Shaping a minibinder against General stress protein 14

The surface this binder covers on General stress protein 14, from Alphaproteobacteria, centres on one face of a helix. That face runs from acidic and polar side chains at one end to a small hydrophobic patch at the other, with loops and charged residues around its edges.

The target sequence, which may be one domain of the protein: MGGHDPPGSPFDDRELLLAKVLVLFAHPRPDRSEVNLPLFETAQNVQGVTAVDLYARYPDFSIDVDSEQAQLIAHDVIVFQHPLYWYSAPSIMKEWQDLVLEHGFAYGLHGKALHGKTFMNAITAGALSEAYSTEGMNHADLRSLLAPFEKTADLCGMRYLAPFVMYGAGRALEDSRLDIHRNGYDDLLKALVADRLDLDKATHASVLTDVLDDFILKGEAV

The starting binder, 64 residues long: MSREALLTTVEVLEAIRDVEDLDSPGAARVAERLYEKYLEAIGPDDEKTRLAAQILEKMAERAQ

Predicted starting complex, target first:
């Protein structure tokens, strides 16, 4: 109904659409996701964001490479939204990467189509943030688990940002964390669309979740 | 006719056409493949086919 911007935003600049953001969502069982599907719906509602459910688009894994490459060309920021399944992503993300990031398009000789774009992960993780440190139960910080995505972005000439991470996904509804994460994701996506995320700080952070507000540039609307 | 060739929206094609520094050979090959698929699948008069042709013309002008 009146759902584009809530009153009270410190930057009433929702009409600033300086960058096009593509969210590629993958969850193999989205009907069983109390967290990932609401976050995807949040992305669908941000002006300037194209949100794509990969499993819904390709239920038989028949990736339309030409269409995916055209879609990448048309956007400035690429976001992989997914759960951290097996310390990585659901299988369709790998199929997409293997087929769409083609030699001569994304990398290699003449493969500069993605050069200069921005890339990041928006992920849900089952454990609390303490588990994702060298001292925690998983014995690695979460960004280090995403190194294959970072190296892929680097090979393709894209700037890789720190991930947006929703910790404790299995308890998100019990602790009202979902609303906090949805609001943060909304803020992130709007900042990306408005070209007001400090990309240098975001590149060098471990995660964006708790520091996002500090990285959004507070300027006047243009 | 491939269903995949028709997934690209008019809005995406318009966005590609309007990119100021679209001069990558890889991007040119994508535009050419889309044009060929649209021409075969939905004919020369369809809006998607015409947009793909405009993208190719723009790329050719910038290459000069």
């Amino acid at each position: 109904m009146g759902g584009h911007d809530p009153p009270g935003s410190p930057f009433d600049d929702r009409e600033l659409l300086l960058a096009k953001v593509l969210v590629l969502f993958a969850h193999p069982r989205p009907d069983r996701s109390e967290v990932n599907l609401p976050l995807f719906e949040t992305a669908q509602n941000v002006q300037g964001v194209t949100a794509v459910d990969l499993y819904a688009r390709y239920p038989d894994f028949s990736i339309d490479v030409d269409s995916e490459q055209a879609q990448l060309i048309a956007h400035d920021v690429i976001v992989f939204q997914h759960p951290l399944y097996w310390y990585s992503a659901p299988s369709i993300m790998k199929e997409w990467q293997d087929l769409v990031l083609e030699h001569g398009f994304a990398y290699g000789l003449h493969g500069k189509a993605l050069h200069g774009k921005t890339f990041m992960n928006a992920i849900t993780a089952g454990a609390l943030s303490e588990a994702y440190s060298t001292e925690g139960m998983n014995h690695a910080d979460l960004r280090s688990l995403l190194a294959p995505f970072e190296k892929t972005a680097d090979l393709c000439g894209m700037r890789y940002l720190a991930p947006f991470v929703m910790y404790g996904a299995g308890r998100a509804l019990e602790d009202s964390r979902l609303d906090i994460h949805r609001n943060g994701y909304d803020d992130l996506l709007k900042a990306l669309v408005a070209d007001r995320l400090d990309l240098d700080k975001a590149t060098h952070a471990s995660v964006l979740t708790d520091v996002l507000d500090d990285f959004i540039l507070k300027g006047e609307a243009v | 006719m491939s269903r995949e060739a028709l997934l690209t929206t008019v809005e995406v094609l318009e966005a590609i056409r309007d990119v100021e520094d679209l001069d990558s050979p890889g991007a040119a090959r994508v535009a050419e493949r889309l044009y060929e698929k649209y021409l075969e699948a939905i004919g020369p008069d369809d809006e998607k086919t015409r947009l793909a042709a405009q993208i190719l013309e723009k790329m050719a002008e910038r290459a000069q």

All structures and binding outcomes here are computed, not measured. Each mutant is made from the running best, initially the starting binder, and compared with it.

Problem: Binder E4, in a loop, only grazes target D64 and S67, while R29, in the binder's second helix, hydrogen bonds to the backbone of target G104. Do E4P and R29E weaken the predicted interaction?

Solution: Yes, the predicted interaction is far weaker, and the mutant is dropped. It has no reliable bound position. Glutamate cannot donate arginine's hydrogen bond, and proline restricts the backbone, so either could be responsible.

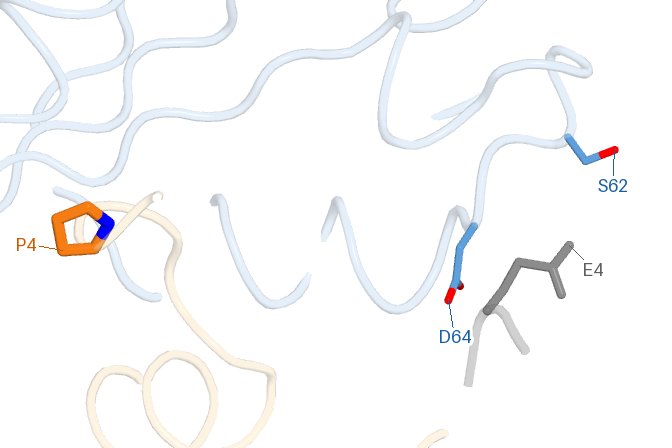
E4P near target S62 and D64, overlaid on the earlier pose, with the old side chain gray, the new one orange and target residues blue. Each close-up shows one of several predicted models, with close polar atoms joined by dashes; some don't hold up in repeat predictions, and the text doesn't count them.

Problem: Binder E4 sits at the fringe of the interface, and L34, in the second helix, rests against target D66. Should we expect E4R with L34R to leave binding intact, or change it?

Solution: Expect a large change for the worse, so the starting binder stays. No convincing complex emerges. Arginine looks suited to this acidic region, but it may fit poorly where leucine sat; the two effects cannot be separated.

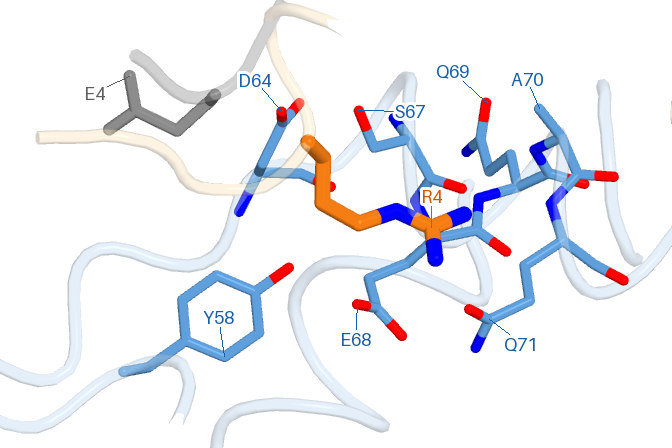
E4R overlaid on the earlier pose, with target residues including Y58, D64 and S67.

Problem: Binder T8, in a loop, hydrogen bonds to target S67. What does T8H do to the interaction?

Solution: It loosens the predicted interaction and is not kept. The mutant's placement is uncertain, but a bulky ring plausibly struggles to reproduce the bond made by threonine's short side chain.

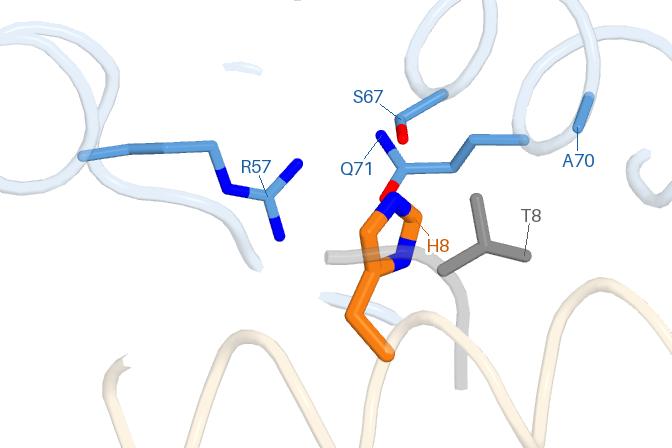
T8H overlaid on the earlier pose, with target R57, S67, A70 and Q71.

Problem: Binder V30, in the second helix, nestles among target Q69, A70, I73 and F105, while binder E4 makes only glancing contact. E4D with V30S: keep or toss?

Solution: Toss; predicted binding worsens sharply, with no dependable pose. The likelier cause is putting a small, polar serine against the hydrophobic patch, although the milder E4D may contribute.

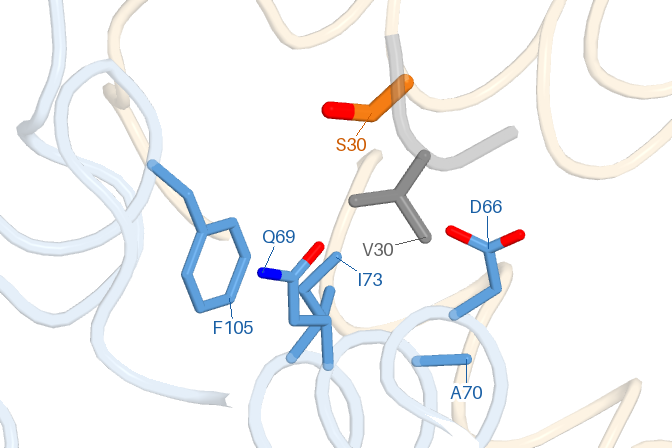
V30S overlaid on the earlier pose, with target Q69, A70, I73 and F105.

Problem: In the binder's second helix, A27 touches target I73 and K37 forms a salt bridge with target D66. Do A27I and K37E weaken the interaction?

Solution: Yes, it is predicted to weaken greatly, and both are discarded. Without a trustworthy pose, we can only infer why: isoleucine may crowd a space that suits alanine, and glutamate probably repels the aspartate that lysine attracted.

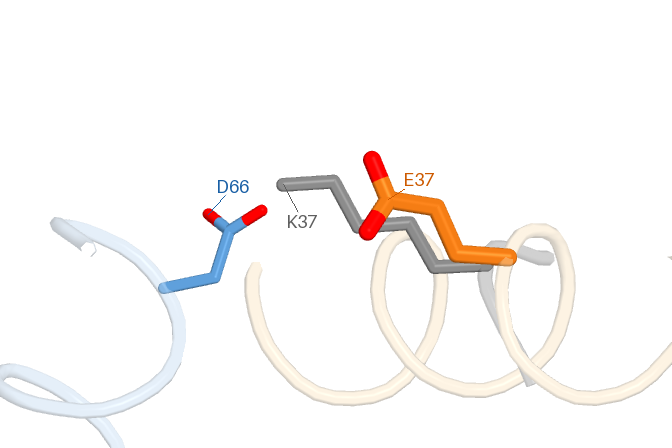
K37E overlaid on the earlier pose, beside target D66.

Problem: Binder S24, in a loop, brushes target H110, K112 and A113, and binder K37 pairs with target D66. Should we expect S24D with K37R to leave binding intact, or change it?

Solution: Expect a change for the better; this mutant becomes the running best. D24 hydrogen bonds to the backbone of target K112 and lies against A113. R37 forms salt bridges with both target D64 and D66, probably because arginine's broad charged group can span neighbouring acids. Either substitution, or both, may supply the gain.

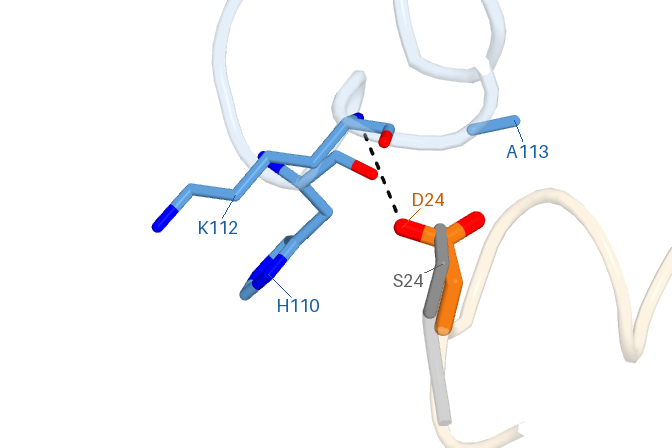
S24D with target H110, K112 and A113.

Problem: V12, in the binder's first helix, touches target A70. R33, in its second, lies against target D66, forms a salt bridge with it and hydrogen bonds to target Q69. What do V12Y and R33E do to the interaction?

Solution: They loosen the modelled interaction drastically and are left behind. No reliable complex is predicted. The charge reversal likely turns attraction to target D66 into repulsion, and tyrosine may be too large for valine's place.

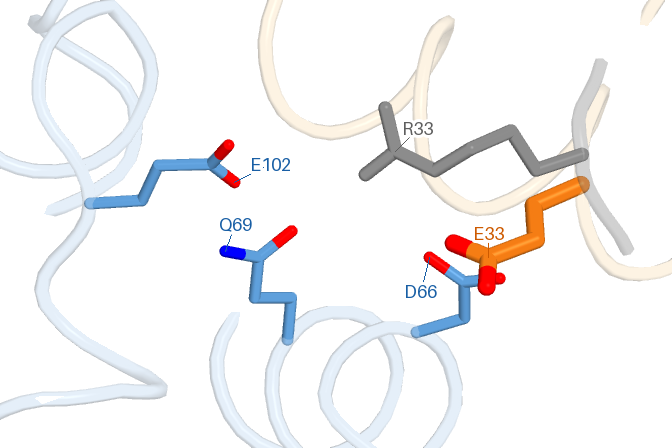
R33E overlaid on the earlier pose, with target D66, Q69 and E102.

Problem: In the running best, which now carries D24 and R37, T8 still hydrogen bonds to target S67. T8H on this background: keep or toss?

Solution: Toss; computed binding is much worse, and the binder's position is again uncertain. The gains elsewhere apparently do not make up for replacing threonine.

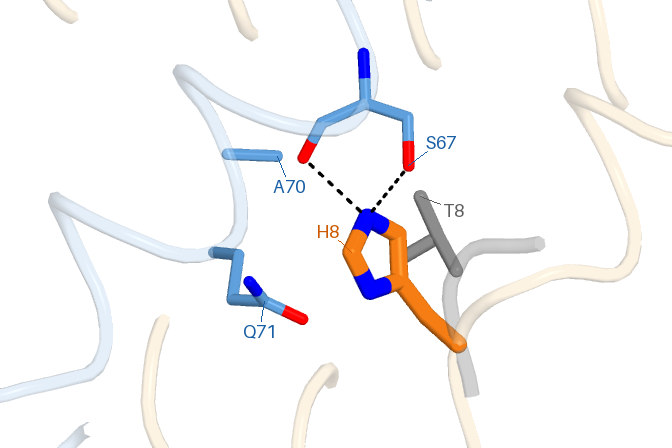
T8H with target S67, A70 and Q71.

Problem: Binder V19, in the loop after the first helix, scarcely reaches target I73. Does V19R weaken the interaction?

Solution: No, the predicted interaction tightens greatly, giving a new running best. R19 lies against target I73, hydrogen bonds to the backbones of I73 and A74, and forms a salt bridge with D76. Elsewhere, binder A5 gains a backbone hydrogen bond to target D64. Arginine's length seems to reach polar partners that valine cannot use, outweighing the nearby positive charge of target K117.

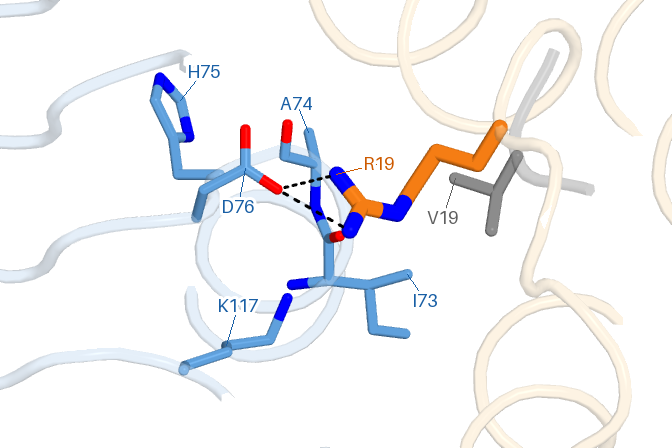
V19R with target I73, A74, H75, D76 and K117.

Problem: Binder T8 bonds to target S67, and A15, in the first helix, sits against target K20. Should we expect T8H with A15S to leave binding intact, or change it?

Solution: Expect it to get much worse, so neither is kept. H8 hydrogen bonds to the backbone of target S67 and touches Q71, while S15 still meets target K20. However, binder A5 loses its bond to target D64, and binder L7 loses contact with target Y58. Accommodating histidine may displace the loop, though A15S could also cost something.

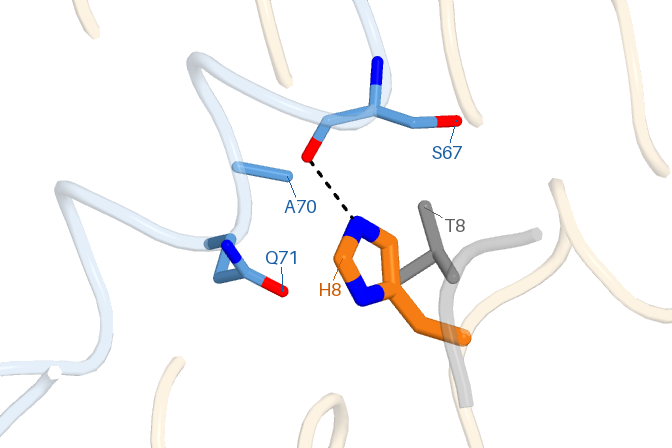
T8H with target S67, A70 and Q71.

Problem: Binder A31, in the second helix, has no consistent target contact, while T8 has its bond to target S67. What does T8H with A31I do to the interaction?

Solution: Nothing notable; the predicted interaction holds, and the running best is unchanged. H8 now hydrogen bonds to target R57, while the binder loses A5's bond to target D64, L7's contact with target Y58 and R19's packing against target I73. I31 makes no lasting contact. The new bond or an indirect effect of isoleucine may offset the losses.

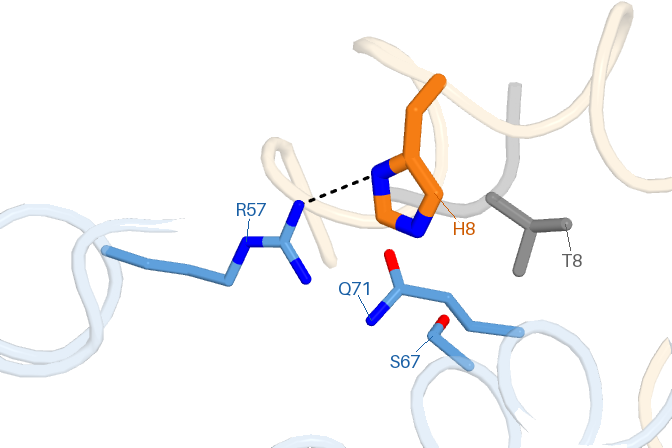
T8H with target R57, S67 and Q71, the old binder overlaid on the new pose.

Problem: Binder E20, in a loop, does not steadily touch the target, and T8 remains bonded to target S67. T8H with E20Q: keep or toss?

Solution: Toss; predicted binding worsens. H8 only skims target R57, Q20 finds no regular partner, and binder A5 loses its bond to target D64. Here histidine seems to give up threonine's bond for little in return.

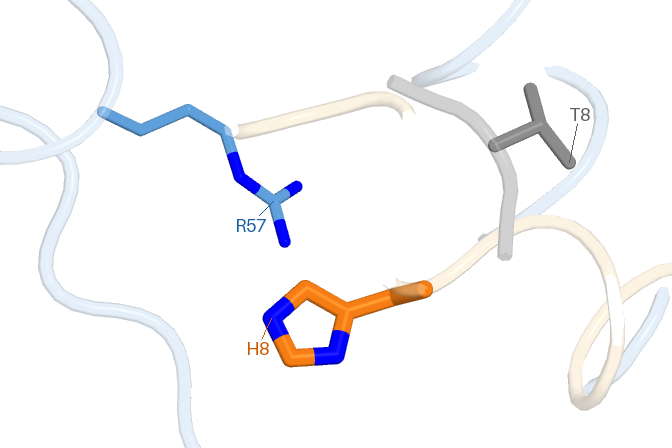
T8H with target R57, the old binder overlaid on the new pose.

Problem: Binder A5, in a loop, hydrogen bonds through its backbone to target D64, whereas binder A31 has no stable contact. Do A5Q and A31I weaken the interaction?

Solution: No, the modelled interaction tightens, and both join the running best. Yet Q5 only grazes target D64, I31 has no steady target partner, and R19 stops packing against target I73. The contacts do not explain the gain. A31I also appeared in the mutant that tolerated T8H, hinting at a benefit within the binder, but neither mutant isolates it.

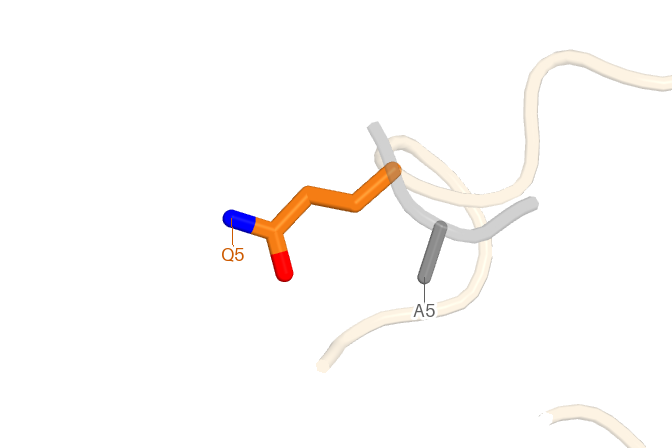
A5Q, with the old binder overlaid on the new pose and no target residue near enough to draw.

Problem: Binder L7, in a loop, lies against target R57 and Y58, while binder V12 now only brushes target A70, Q71 and A74. Should we expect L7N with V12S to leave binding intact, or change it?

Solution: Expect a change for the worse; the mutant is set aside. S12 keeps the faint contacts, but N7 has no steady hold on the target. Also gone are T8's bond to target S67, R19's bond to the target I73 backbone and R33's packing against target D66. Losing leucine's hydrophobic contact may unsettle the wider interface, though V12S may share the blame.

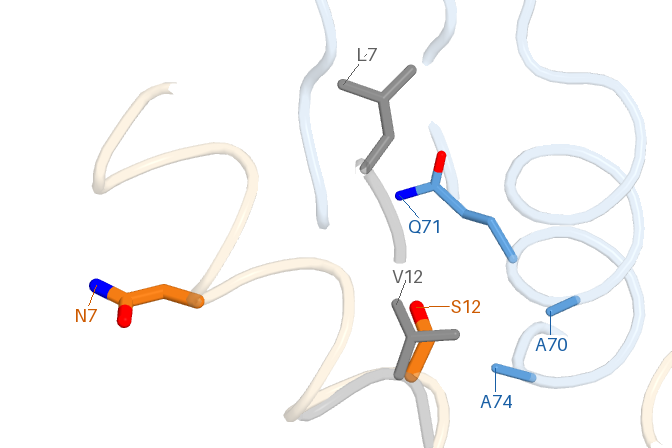
L7N and V12S with target A70, Q71 and A74, the old binder overlaid on the new pose.

Problem: Binder V12 lightly touches the target helix, and binder L22, in a loop, has no consistent contact. What do V12T and L22V do to the interaction?

Solution: Nothing notable; computed binding is about the same, so the running best stays. T12 touches as lightly as valine did, and V22 meets target I73. Binder R19 gains contact with target A74, while binder P25 and G26 engage target H110 through packing and a backbone hydrogen bond, respectively. Extra contacts need not mean tighter predicted binding.

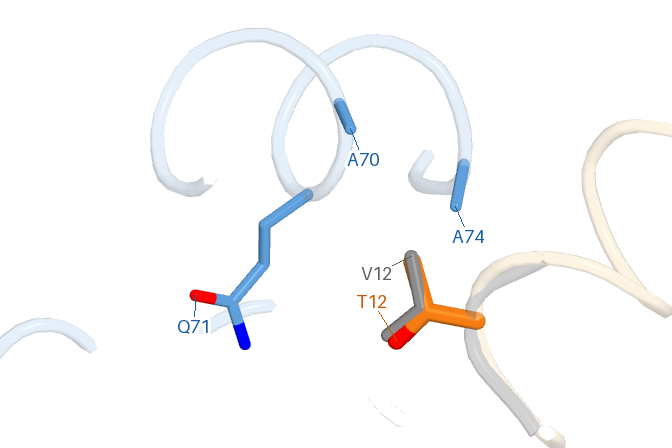
V12T with target A70, Q71 and A74.

Problem: Binder L7 rests on target R57 and Y58, and binder R37 bridges target D64 and D66. L7I with R37N: keep or toss?

Solution: Toss; predicted binding worsens. I7 retains leucine's partners, but N37 offers a hydrogen bond to target D66 in place of the salt bridges. The lost charge is the likelier cause, although isoleucine's different shape may matter too.

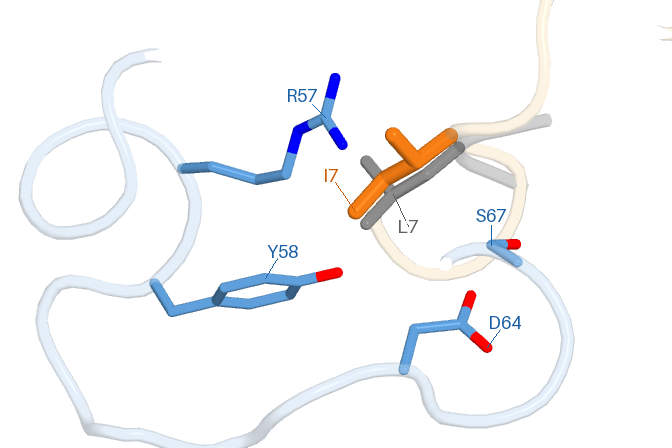
L7I with target R57, Y58, D64 and S67.

The best design overall carries A5Q, V19R, S24D, A31I and K37R, and is predicted to bind far better than the start, with a confidently modelled interface.

Its sequence: MSREQLLTTVEVLEAIRDREDLDDPGAARVIERLYERYLEAIGPDDEKTRLAAQILEKMAERAQ

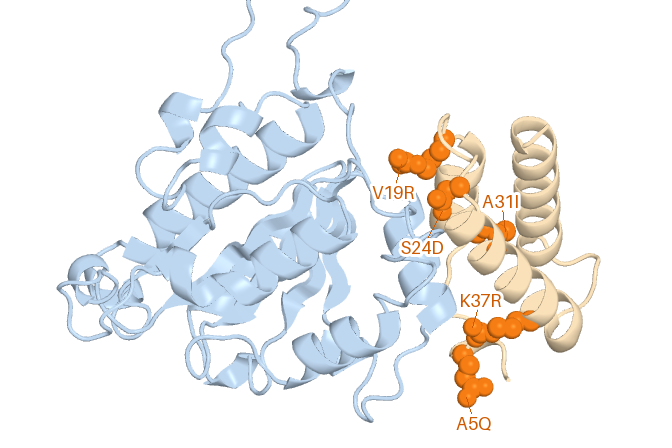
The final complex, with the target pale blue, the binder pale orange and side chains that differ from the start as orange spheres.

The predictions favor a compact hydrophobic centre. Binder I16, A27 and V30 together cover the patch formed by target A70, I73, A74 and F105. To one side, they favor a hydrophobic residue at binder position 7 against target R57 and Y58, followed by threonine at 8 to bond with target S67.

Around that centre, they favor long, positive side chains facing the target's acids: R33 and R37 at the D64 and D66 end of the target helix, and R19, the clearest single gain, reaching target D76 and the backbone at the other end. D24, which rests against target K112 and A113 in the final model, arrived as part of a pair, as did Q5 and I31, so their separate worth is unknown.

The predictions argue against histidine at binder position 8. With less certainty, because these substitutions came in pairs, they also disfavor acids at 29, 33 and 37, loss of the charge at 37, polar or charged replacements at 7, 30 and 34, and extra bulk at 12 and 27.